# Side-chain swaps in a minibinder against an ANTAR domain-containing protein

The target is an ANTAR domain-containing protein from Actinomycetes, possibly a single domain of it.

Target sequence: MNDDDQEFVEHWCMQVGTRAVSGSPLLGLAGLCLGHTARRFGHLSDEALALAQSLAARAEVDPSDVDGRALDGLDDVRSFLHLW

Starting binder sequence: SLSKEEIRKAARKAKEAALEDKASGELSDEEADRIIELLDKVIAEGTLDAIYKLLEKGDLSPTDEAALLAVMFQIPDLQ

A model of the two together, with the target as the first chain:
Amino acid sequence: MNDDDQEFVEHWCMQVGTRAVSGSPLLGLAGLCLGHTARRFGHLSDEALALAQSLAARAEVDPSDVDGRALDGLDDVRSFLHLW
Amino acid sequence: SLSKEEIRKAARKAKEAALEDKASGELSDEEADRIIELLDKVIAEGTLDAIYKLLEKGDLSPTDEAALLAVMFQIPDLQ
């Protein structure tokens, strides 16, 4: 695994996940991609982890805000990072 | 709302950008070629469904997924 690849991935997931408007399908996809990142690299930065949790929480509260793919992403984060 | 032709136009514009990023070295040849392959499917179909299906199945590396997120974020109706 190349550390530069993970920085690139987290950067764009963060840019998209913090900037897309409510209801955008890109919010769910950003969360899902963070889950795939955790699966591939076995680690997320603190900022990326916080975003994955925030997008999933938003999806639980209102699926029309962030779709359920963010929940799938957080499931992968939990599974592959063994944090809780 | 986006017609098929509006989606195709956005995908062609993104393909030109990916080719420029490949030429400048901002994307590796492998990254650019995978992005272009998926954009060609969008151009052919006029929908983003092929990309969404691949992202959901995990058939792409996270690097390729992130590049596609970055490109799709530039499509105005997806932001």
């Amino acid at each position: 695994m190349n550390d530069d690849d993970q920085e690139f991935v987290e950067h764009w997931c963060m840019q998209v996940g913090t900037r897309a408007v409510s209801g955008s399908p890109l919010l769910g996809l950003a969360g899902l991609c963070l889950g795939h990142t955790a699966r591939r690299f076995g680690h997320l930065s603190d900022e990326a982890l916080a975003l994955a949790q925030s997008l999933a929480a938003r999806a639980e509260v209102d699926p029309s805000d962030v779709d359920g793919r963010a929940l799938d992403g957080l499931d992968d984060v939990r599974s592959f990072l063994h944090l809780w | 709302s986006l017609s098929k032709e509006e989606i195709r136009k956005a995908a062609r514009k993104a393909k030109e950008a990916a080719l420029e990023d490949k030429a400048s070295g901002e994307l590796s040849d492998e990254e650019a070629d995978r992005i272009i392959e998926l954009l060609d499917k969008v151009i052919a179909e006029g929908t983003l469904d092929a990309i969404y299906k691949l992202l959901e199945k995990g058939d792409l590396s996270p690097t390729d997924e992130a590049a596609l997120l970055a490109v799709m974020f530039q499509i105005p109706d997806l932001q």

All structures and binding effects described here come from computation, and none has been measured.

## 1. Tyr52Leu, Met72Tyr, Phe73Tyr

The starting design serves as the template, the best design so far. Its Tyr52 rests against target Leu29, Met72 against target Leu26, and Phe73 across target Val16, Arg19, Ala20 and Leu26. The variant carrying Tyr52Leu, Met72Tyr and Phe73Tyr is predicted to bind far more weakly. No reliable bound structure emerges, but two new hydroxyl groups may be costly to bury on this largely nonpolar patch.

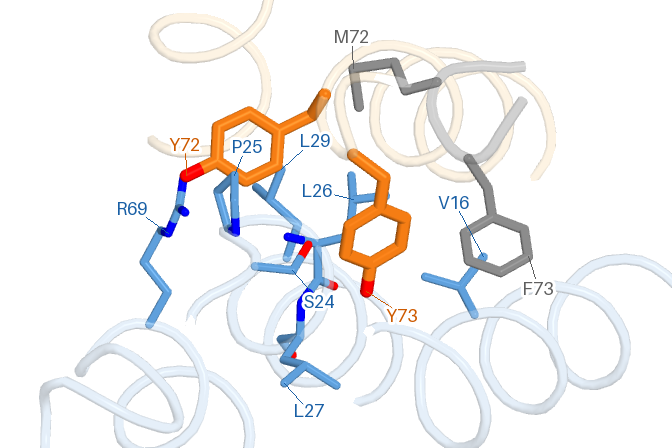
Phe73Tyr and Met72Tyr are overlaid on the template pose, with old side chains gray, new ones orange, and target residues, including Val16, Leu26 and Leu29, blue. The close-ups each come from a single predicted structure, whose polar contacts are dashed; some don't hold up in repeat predictions, and the text doesn't count them.

## 2. Gly58Gln, Pro62Glu, Ala66Val

Gly58Gln alters a loop residue that grazes target Arg39. In binder helix 4, Pro62Glu replaces a ring nestled among target Val9, His36, Thr37 and Arg40, while Ala66Val enlarges a methyl group facing target Phe8 and Val9. Together the swaps are predicted to destabilize the complex severely. The new contacts cannot be assigned, though these sites may have little room for charge or branching.

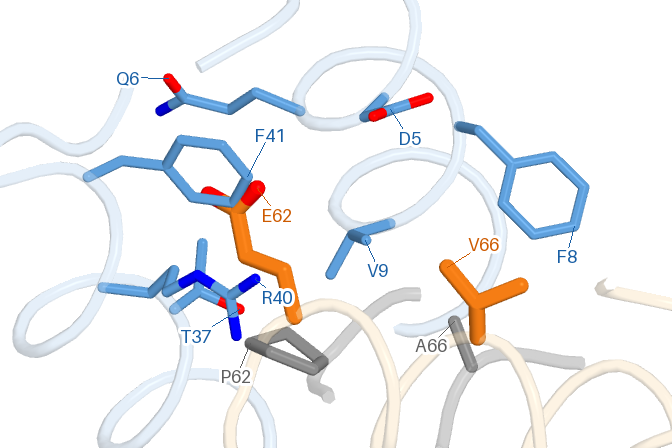
Pro62Glu and Ala66Val are superimposed on the template pose beside target Phe8, Val9, Thr37 and Arg40.

## 3. Pro62Tyr, Ala66Ile, Ala67Met

Pro62Tyr and Ala66Ile add bulk at the same two sites around target Val9, and Ala67Met lengthens a residue at the edge of target Phe8. Much weaker binding is predicted. The binder cannot be placed with confidence. Because all three side chains grow, crowding that holds helix 4 away from the target is a plausible cause.

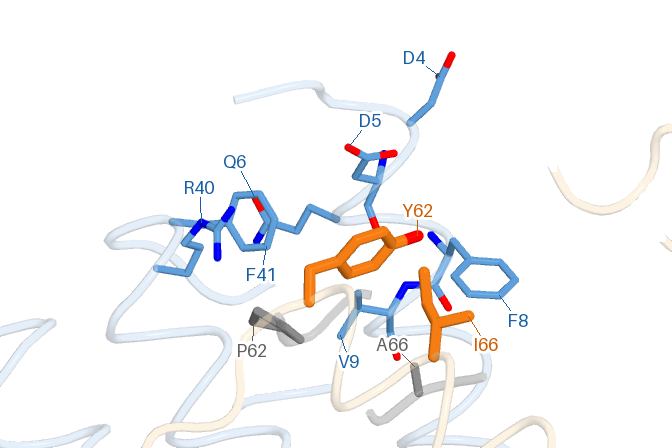
Pro62Tyr and Ala66Ile appear on the template pose with target Phe8, Val9, Arg40 and Phe41.

## 4. Glu65Ile, Leu69Ala, Ala70Leu

In the template, Glu65 hydrogen-bonds to target His36, Leu69 contacts target Leu29 and Cys33, and Ala70 lies against target Trp12. Combining Glu65Ile, Leu69Ala and Ala70Leu is predicted to destabilize the complex greatly. Without a dependable structure, the cause could be the lost hydrogen-bonding group, a cavity at binder position 69, or crowding of the target tryptophan.

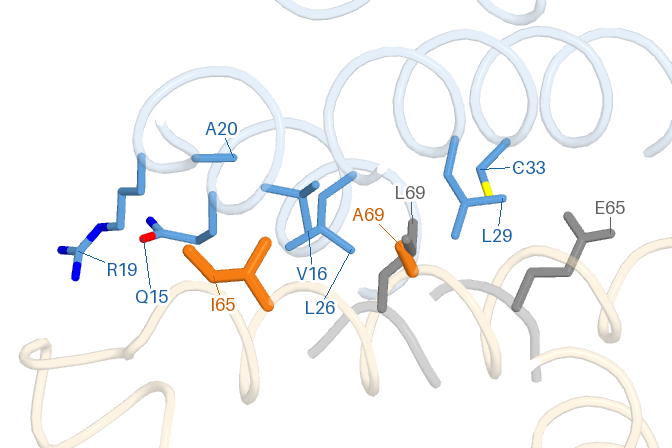
Leu69Ala and Glu65Ile are shown with target Val16, Leu26, Leu29 and Cys33.

## 5. Pro62Ser, Glu65Lys, Met72Ala

Pro62Ser and Glu65Lys change two residues that touch target His36, and Met72Ala trims a contact with target Leu26. This variant is predicted to bind much more weakly than the template. Its placement is uncertain. Serine and alanine offer less nonpolar surface, and lysine cannot accept a hydrogen bond as glutamate can, so each swap may contribute.

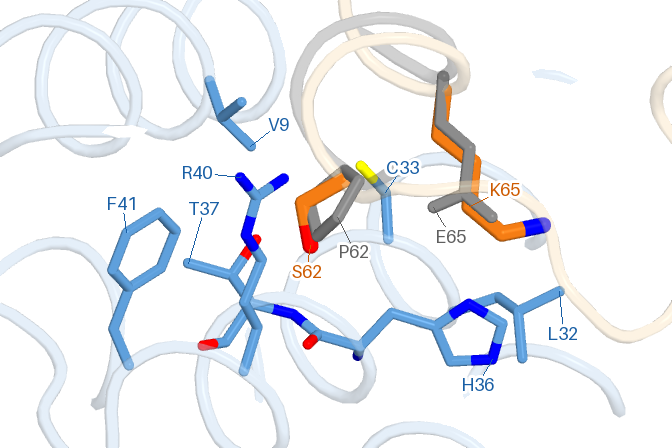
Pro62Ser and Glu65Lys are drawn near target Val9, His36, Thr37 and Arg40.

## 6. Tyr52Leu, Ala70Pro, Met72Phe

Tyr52Leu, Ala70Pro and Met72Phe replace residues that meet target Leu29, Trp12 and Leu26, respectively. A large destabilization of the complex is predicted, and no trustworthy binding geometry results. Proline lacks the backbone amide hydrogen that a helix relies on, so it may distort helix 4, although its effect is not isolated.

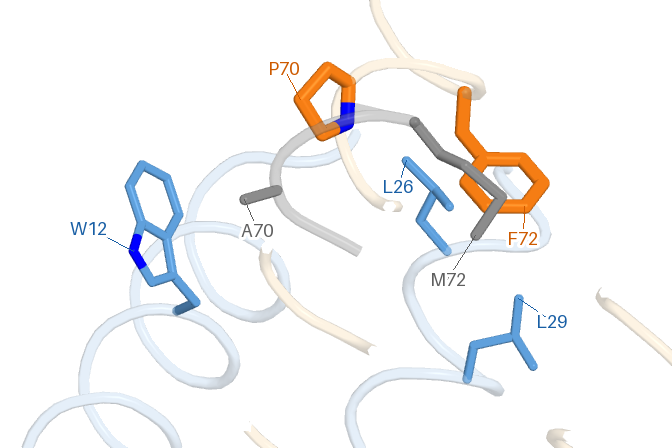
Met72Phe and Ala70Pro are laid over the template pose with target Trp12, Leu26 and Leu29.

## 7. Leu55Ile, Ser61Arg, Phe73Val

Leu55Ile reshapes a contact with target Leu29, Ser61Arg changes a loop residue with no consistent partner, and Phe73Val removes the ring spanning target Val16, Arg19, Ala20 and Leu26. The variant is predicted to bind more weakly. Its contacts are unresolved, but valine is probably too short to cover the same surface as phenylalanine.

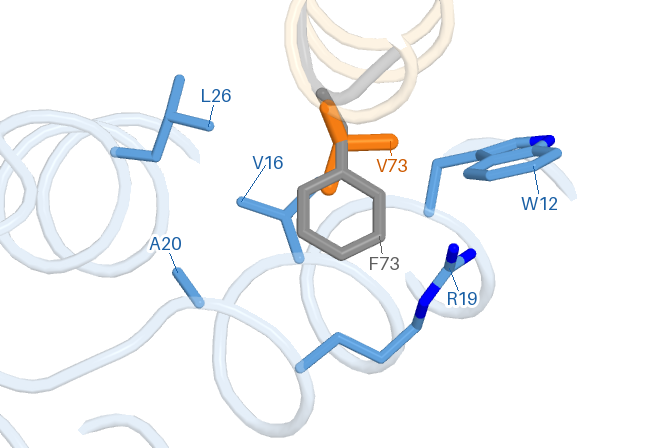
Phe73Val is shown among target Val16, Arg19, Ala20 and Leu26.

## 8. Ala32Ser, Glu65Leu, Met72Tyr

Binder Ala32 has no lasting target contact, whereas Glu65 bonds to target His36 and Met72 leans on target Leu26. Introducing Ala32Ser, Glu65Leu and Met72Tyr is predicted to destabilize the complex. The bound arrangement is unclear. Leucine cannot keep the hydrogen bond, and a rigid tyrosine ring may fit less readily than flexible methionine.

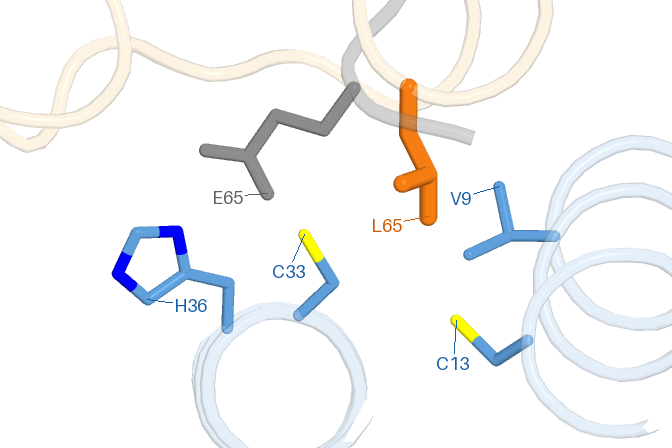
Glu65Leu appears with target Val9, Cys13, Cys33 and His36.

## 9. Thr63Ser, Ala70Pro, Asp77Glu

Thr63Ser removes a methyl group beside target Phe8, Ala70Pro alters the contact with target Trp12, and Asp77Glu extends a loop residue with no regular partner. Weaker binding is predicted, with no well-defined complex to inspect. Two of the swaps are conservative, which makes proline within the helix the likeliest cause.

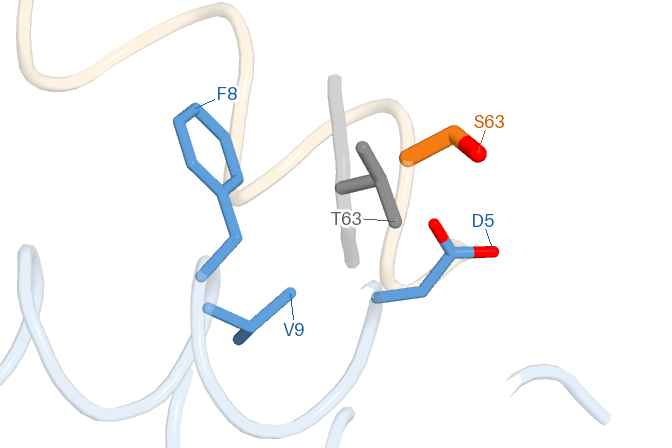
Thr63Ser is overlaid on the template pose near target Asp5, Phe8 and Val9.

## 10. Tyr52Gln, Phe73Arg, Gln79Trp

Tyr52Gln and Phe73Arg replace the aromatic rings beside target Leu29 and Leu26, respectively. Gln79Trp changes the terminal residue, whose backbone hydrogen-bonds to that of target Val21. These swaps are predicted to destabilize the complex sharply. No new contacts can be trusted, but a positive charge at binder position 73 would probably suit neither the nonpolar patch nor target Arg19.

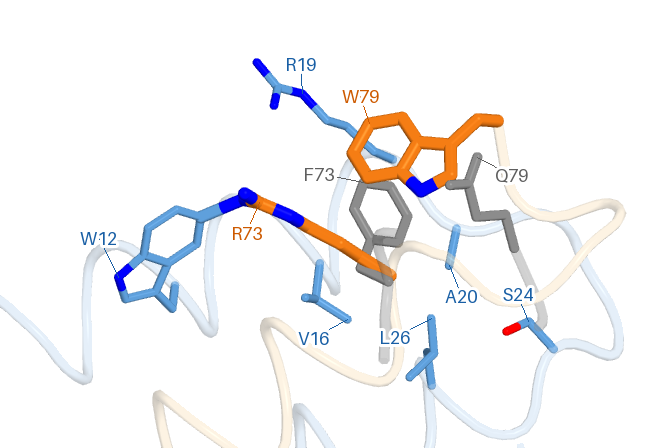
Phe73Arg and Gln79Trp are drawn with target Val16, Arg19, Ser24 and Leu26.

## 11. Thr63Glu, Glu65Leu, Leu69Lys

The template is still the starting design, with Thr63 on target Phe8, Glu65 on target His36, and Leu69 on target Leu29 and Cys33. With Thr63Glu, Glu65Leu and Leu69Lys, it is predicted to bind more weakly. The geometry is again uncertain. Placing charges at two nonpolar contacts while removing a hydrogen bond could account for the loss.

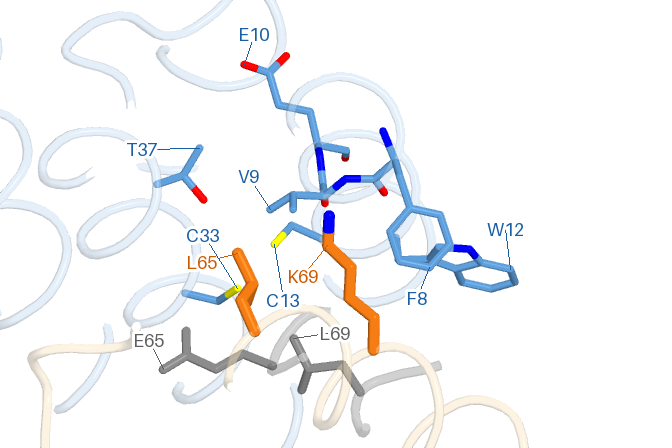
Leu69Lys and Glu65Leu are superimposed on the template pose with target Val9, Trp12, Cys13 and Cys33.

## 12. Glu26Lys, Glu31Ala, Leu69Met

Glu26Lys reverses a loop charge with no persistent target contact, Glu31Ala removes a negative charge close to target Asp5, and Leu69Met changes the residue facing target Leu29 and Cys33. The variant is predicted to bind more tightly and becomes the template, with all three swaps carried forward.

Met69 keeps both of leucine's partners and also reaches target Cys13, Val16 and Ala30, suggesting that an unbranched chain fits better between the target helices. Binder Lys26 brushes target Asp4 and Asp5, and Ala31 lies lightly against that Asp5 without the former like-charge pairing. Binder Tyr52 and Leu78 lose their packing with target Leu29 and Leu26, respectively. Better filling, reduced repulsion or both may explain the gain.

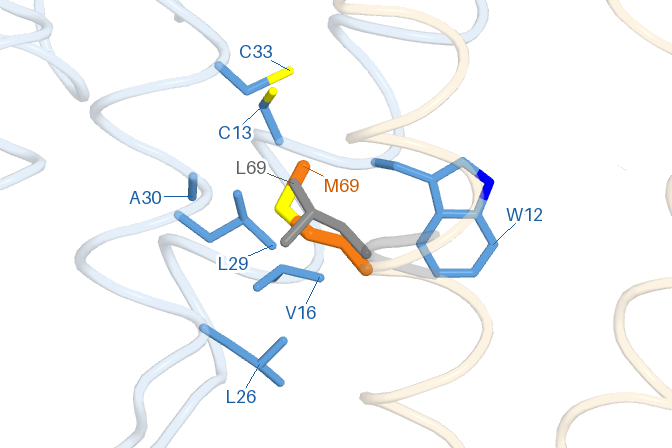
Leu69Met is shown among target Cys13, Val16, Leu29, Ala30 and Cys33.

## 13. Leu55Ile, Pro62Lys, Met69Leu

Leu55Ile changes a neighbor of target Leu29, and Pro62Lys replaces the ring against target Val9, His36, Thr37 and Arg40. Met69Leu restores leucine at the site between the target helices. Far weaker binding is predicted.

Ile55 now also touches target Leu32, Cys33 and His36, with a backbone hydrogen bond to the histidine, and binder Met72 gains target Leu29. However, Lys62 loses target Val9 and Thr37 while picking up Met1, and Leu69 loses target Ala30 and Cys33 while picking up Trp12. The added contacts apparently cannot offset a poorer fit at these sites, or the placement of lysine beside target Arg40.

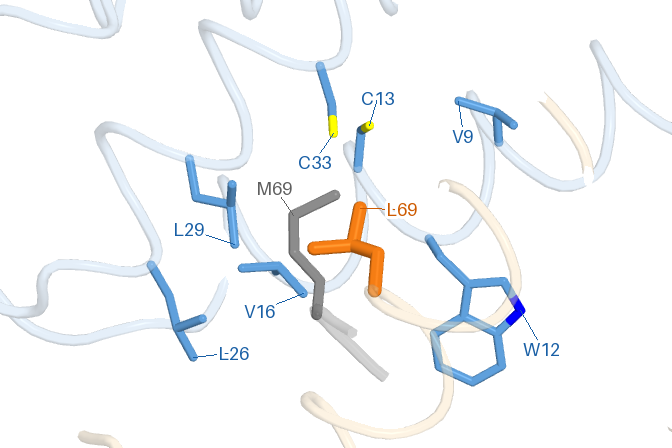
Met69Leu appears with target Trp12, Cys13, Val16, Leu29 and Cys33.

## 14. Pro62Ser, Met69Val, Ala70Val

Pro62Ser removes the ring beside target Val9 and Thr37, Met69Val shortens the chain that reaches target Cys13 and Ala30, and Ala70Val enlarges the residue on target Trp12. The combination is predicted to destabilize the complex strongly, and it yields no credible bound model. Valine may underfill one site and crowd the other, and its branching near the backbone is unfavorable in helices.

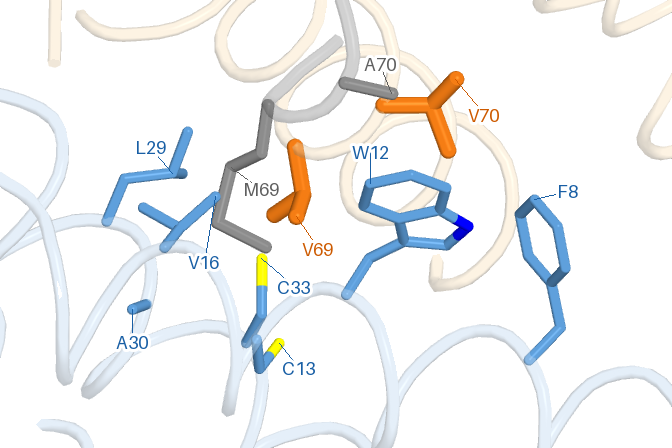
Met69Val and Ala70Val are drawn with target Trp12, Cys13, Leu29 and Ala30.

## 15. Ala14Val, Asp49Glu, Thr63Ser

Ala14Val in binder helix 1 and Asp49Glu in helix 3 affect residues without sustained target contacts, while Thr63Ser trims a residue against target Phe8. These swaps are predicted to stabilize the complex greatly, and all three pass into the template.

Ser63 still meets target Phe8, and neither Val14 nor Glu49 gains a steady partner. Elsewhere, binder Leu27, Ile35 and Met69 gain contacts with target Asp5, Phe8 and Trp12, respectively, while binder Glu65 and Met69 lose target Cys33. The binder may settle slightly differently, but contacts at the swapped positions do not explain so large a gain. Thr63Ser also occurs in variant 9, which strengthens the suspicion that proline causes the loss there.

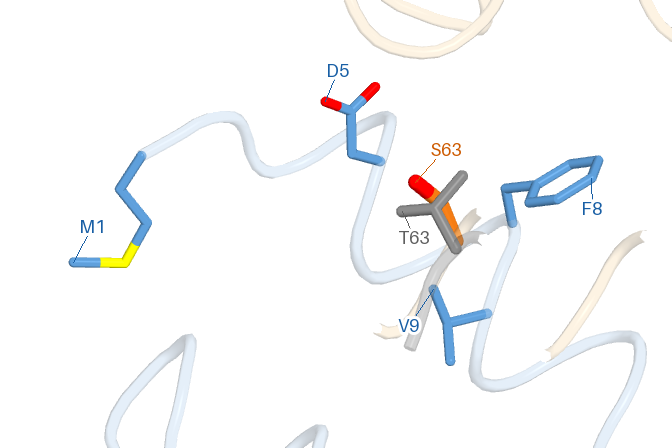
Thr63Ser is shown beside target Met1, Asp5, Phe8 and Val9.

## 16. Lys26Ala, Ala31Tyr, Gln79Tyr

In the template, Lys26 and Ala31 make glancing contact with target Asp4 and Asp5, respectively, and Gln79 forms its backbone hydrogen bond with target Val21. The variant with Lys26Ala, Ala31Tyr and Gln79Tyr is predicted to bind much more weakly.

Tyr31 rests on target Asp5 and hydrogen-bonds to target Arg40. Ala26 stays near the target aspartates but offers no opposing charge, and Tyr79 only skims target Arg19, without the backbone bond. The lost charge and terminal anchor may outweigh the new contacts, although tyrosine at position 31 could itself be disruptive.

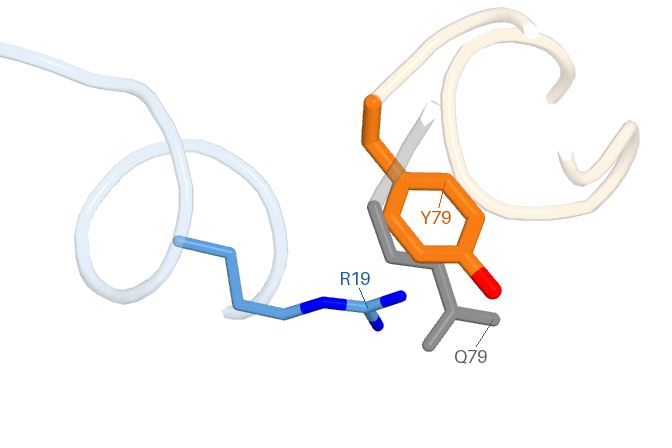
Gln79Tyr appears near target Arg19, with the template laid onto the variant's pose.

## 17. Glu49Asp, Ala70Pro, Gln74Lys

Glu49Asp reverts a residue with no stable target contact. Ala70Pro and Gln74Lys change residues that touch target Trp12 closely and marginally, respectively. The swaps are predicted to destabilize the complex severely, so the template is retained. No dependable structure is available, but a disrupted helix 4 would be consistent with variants 6 and 9, which share the proline.

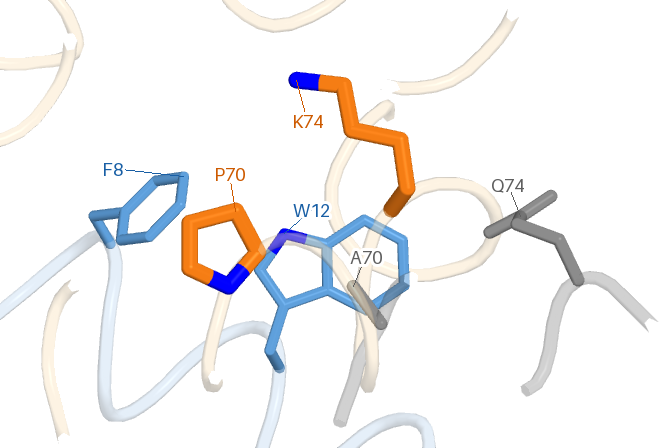
Ala70Pro and Gln74Lys are overlaid on the template pose with target Phe8 and Trp12.

## Final design and target preferences

The best design overall is variant 15, which is predicted to bind far more tightly than the starting design. It carries Ala14Val, Glu26Lys, Glu31Ala, Asp49Glu, Thr63Ser and Leu69Met.

Final binder sequence: SLSKEEIRKAARKVKEAALEDKASGKLSDEAADRIIELLDKVIAEGTLEAIYKLLEKGDLSPSDEAALMAVMFQIPDLQ

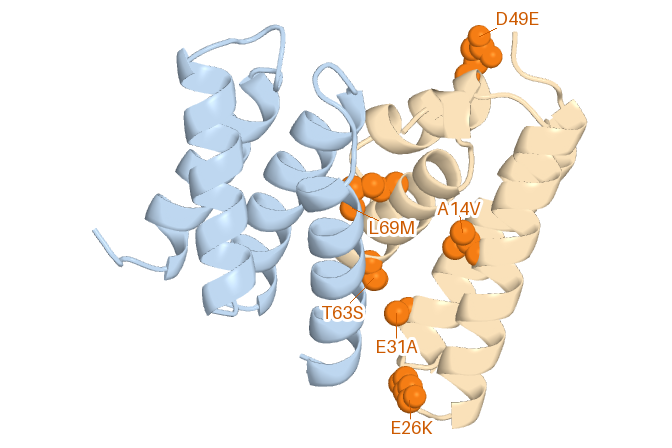
The final complex is shown with the target pale blue, the binder pale orange, and side chains that differ from the start as orange spheres.

The predictions favor an intact, mostly nonpolar helix 4 as the core of the interface, although swaps made in groups leave each individual preference an inference. The favored binder has compact residues at the start and middle of this helix: Pro62 among target Val9, His36, Thr37 and Arg40, Ser63 and Ala66 against target Phe8, and Ala70 against target Trp12. Larger hydrophobic residues fill the rest, with flexible Met69 between the target helices, Met72 on target Leu26, and Phe73 across target Val16, Arg19, Ala20 and Leu26. Binder Leu27 and Ile35 add cover for target Phe8, and binder Leu55 for target Leu29.

Around this core, the favored design hydrogen-bonds through Glu65 to target His36, through Ser28 to target Asp5, and through backbone links from Leu78 and Gln79 to target Ser24 and Val21. Neutral or positive side chains appear to suit the region near target Asp4 and Asp5. The predictions disfavor proline at binder position 70, replacement of Pro62, Glu65 or Phe73, added bulk at positions 66 and 70, and short or charged side chains at position 69.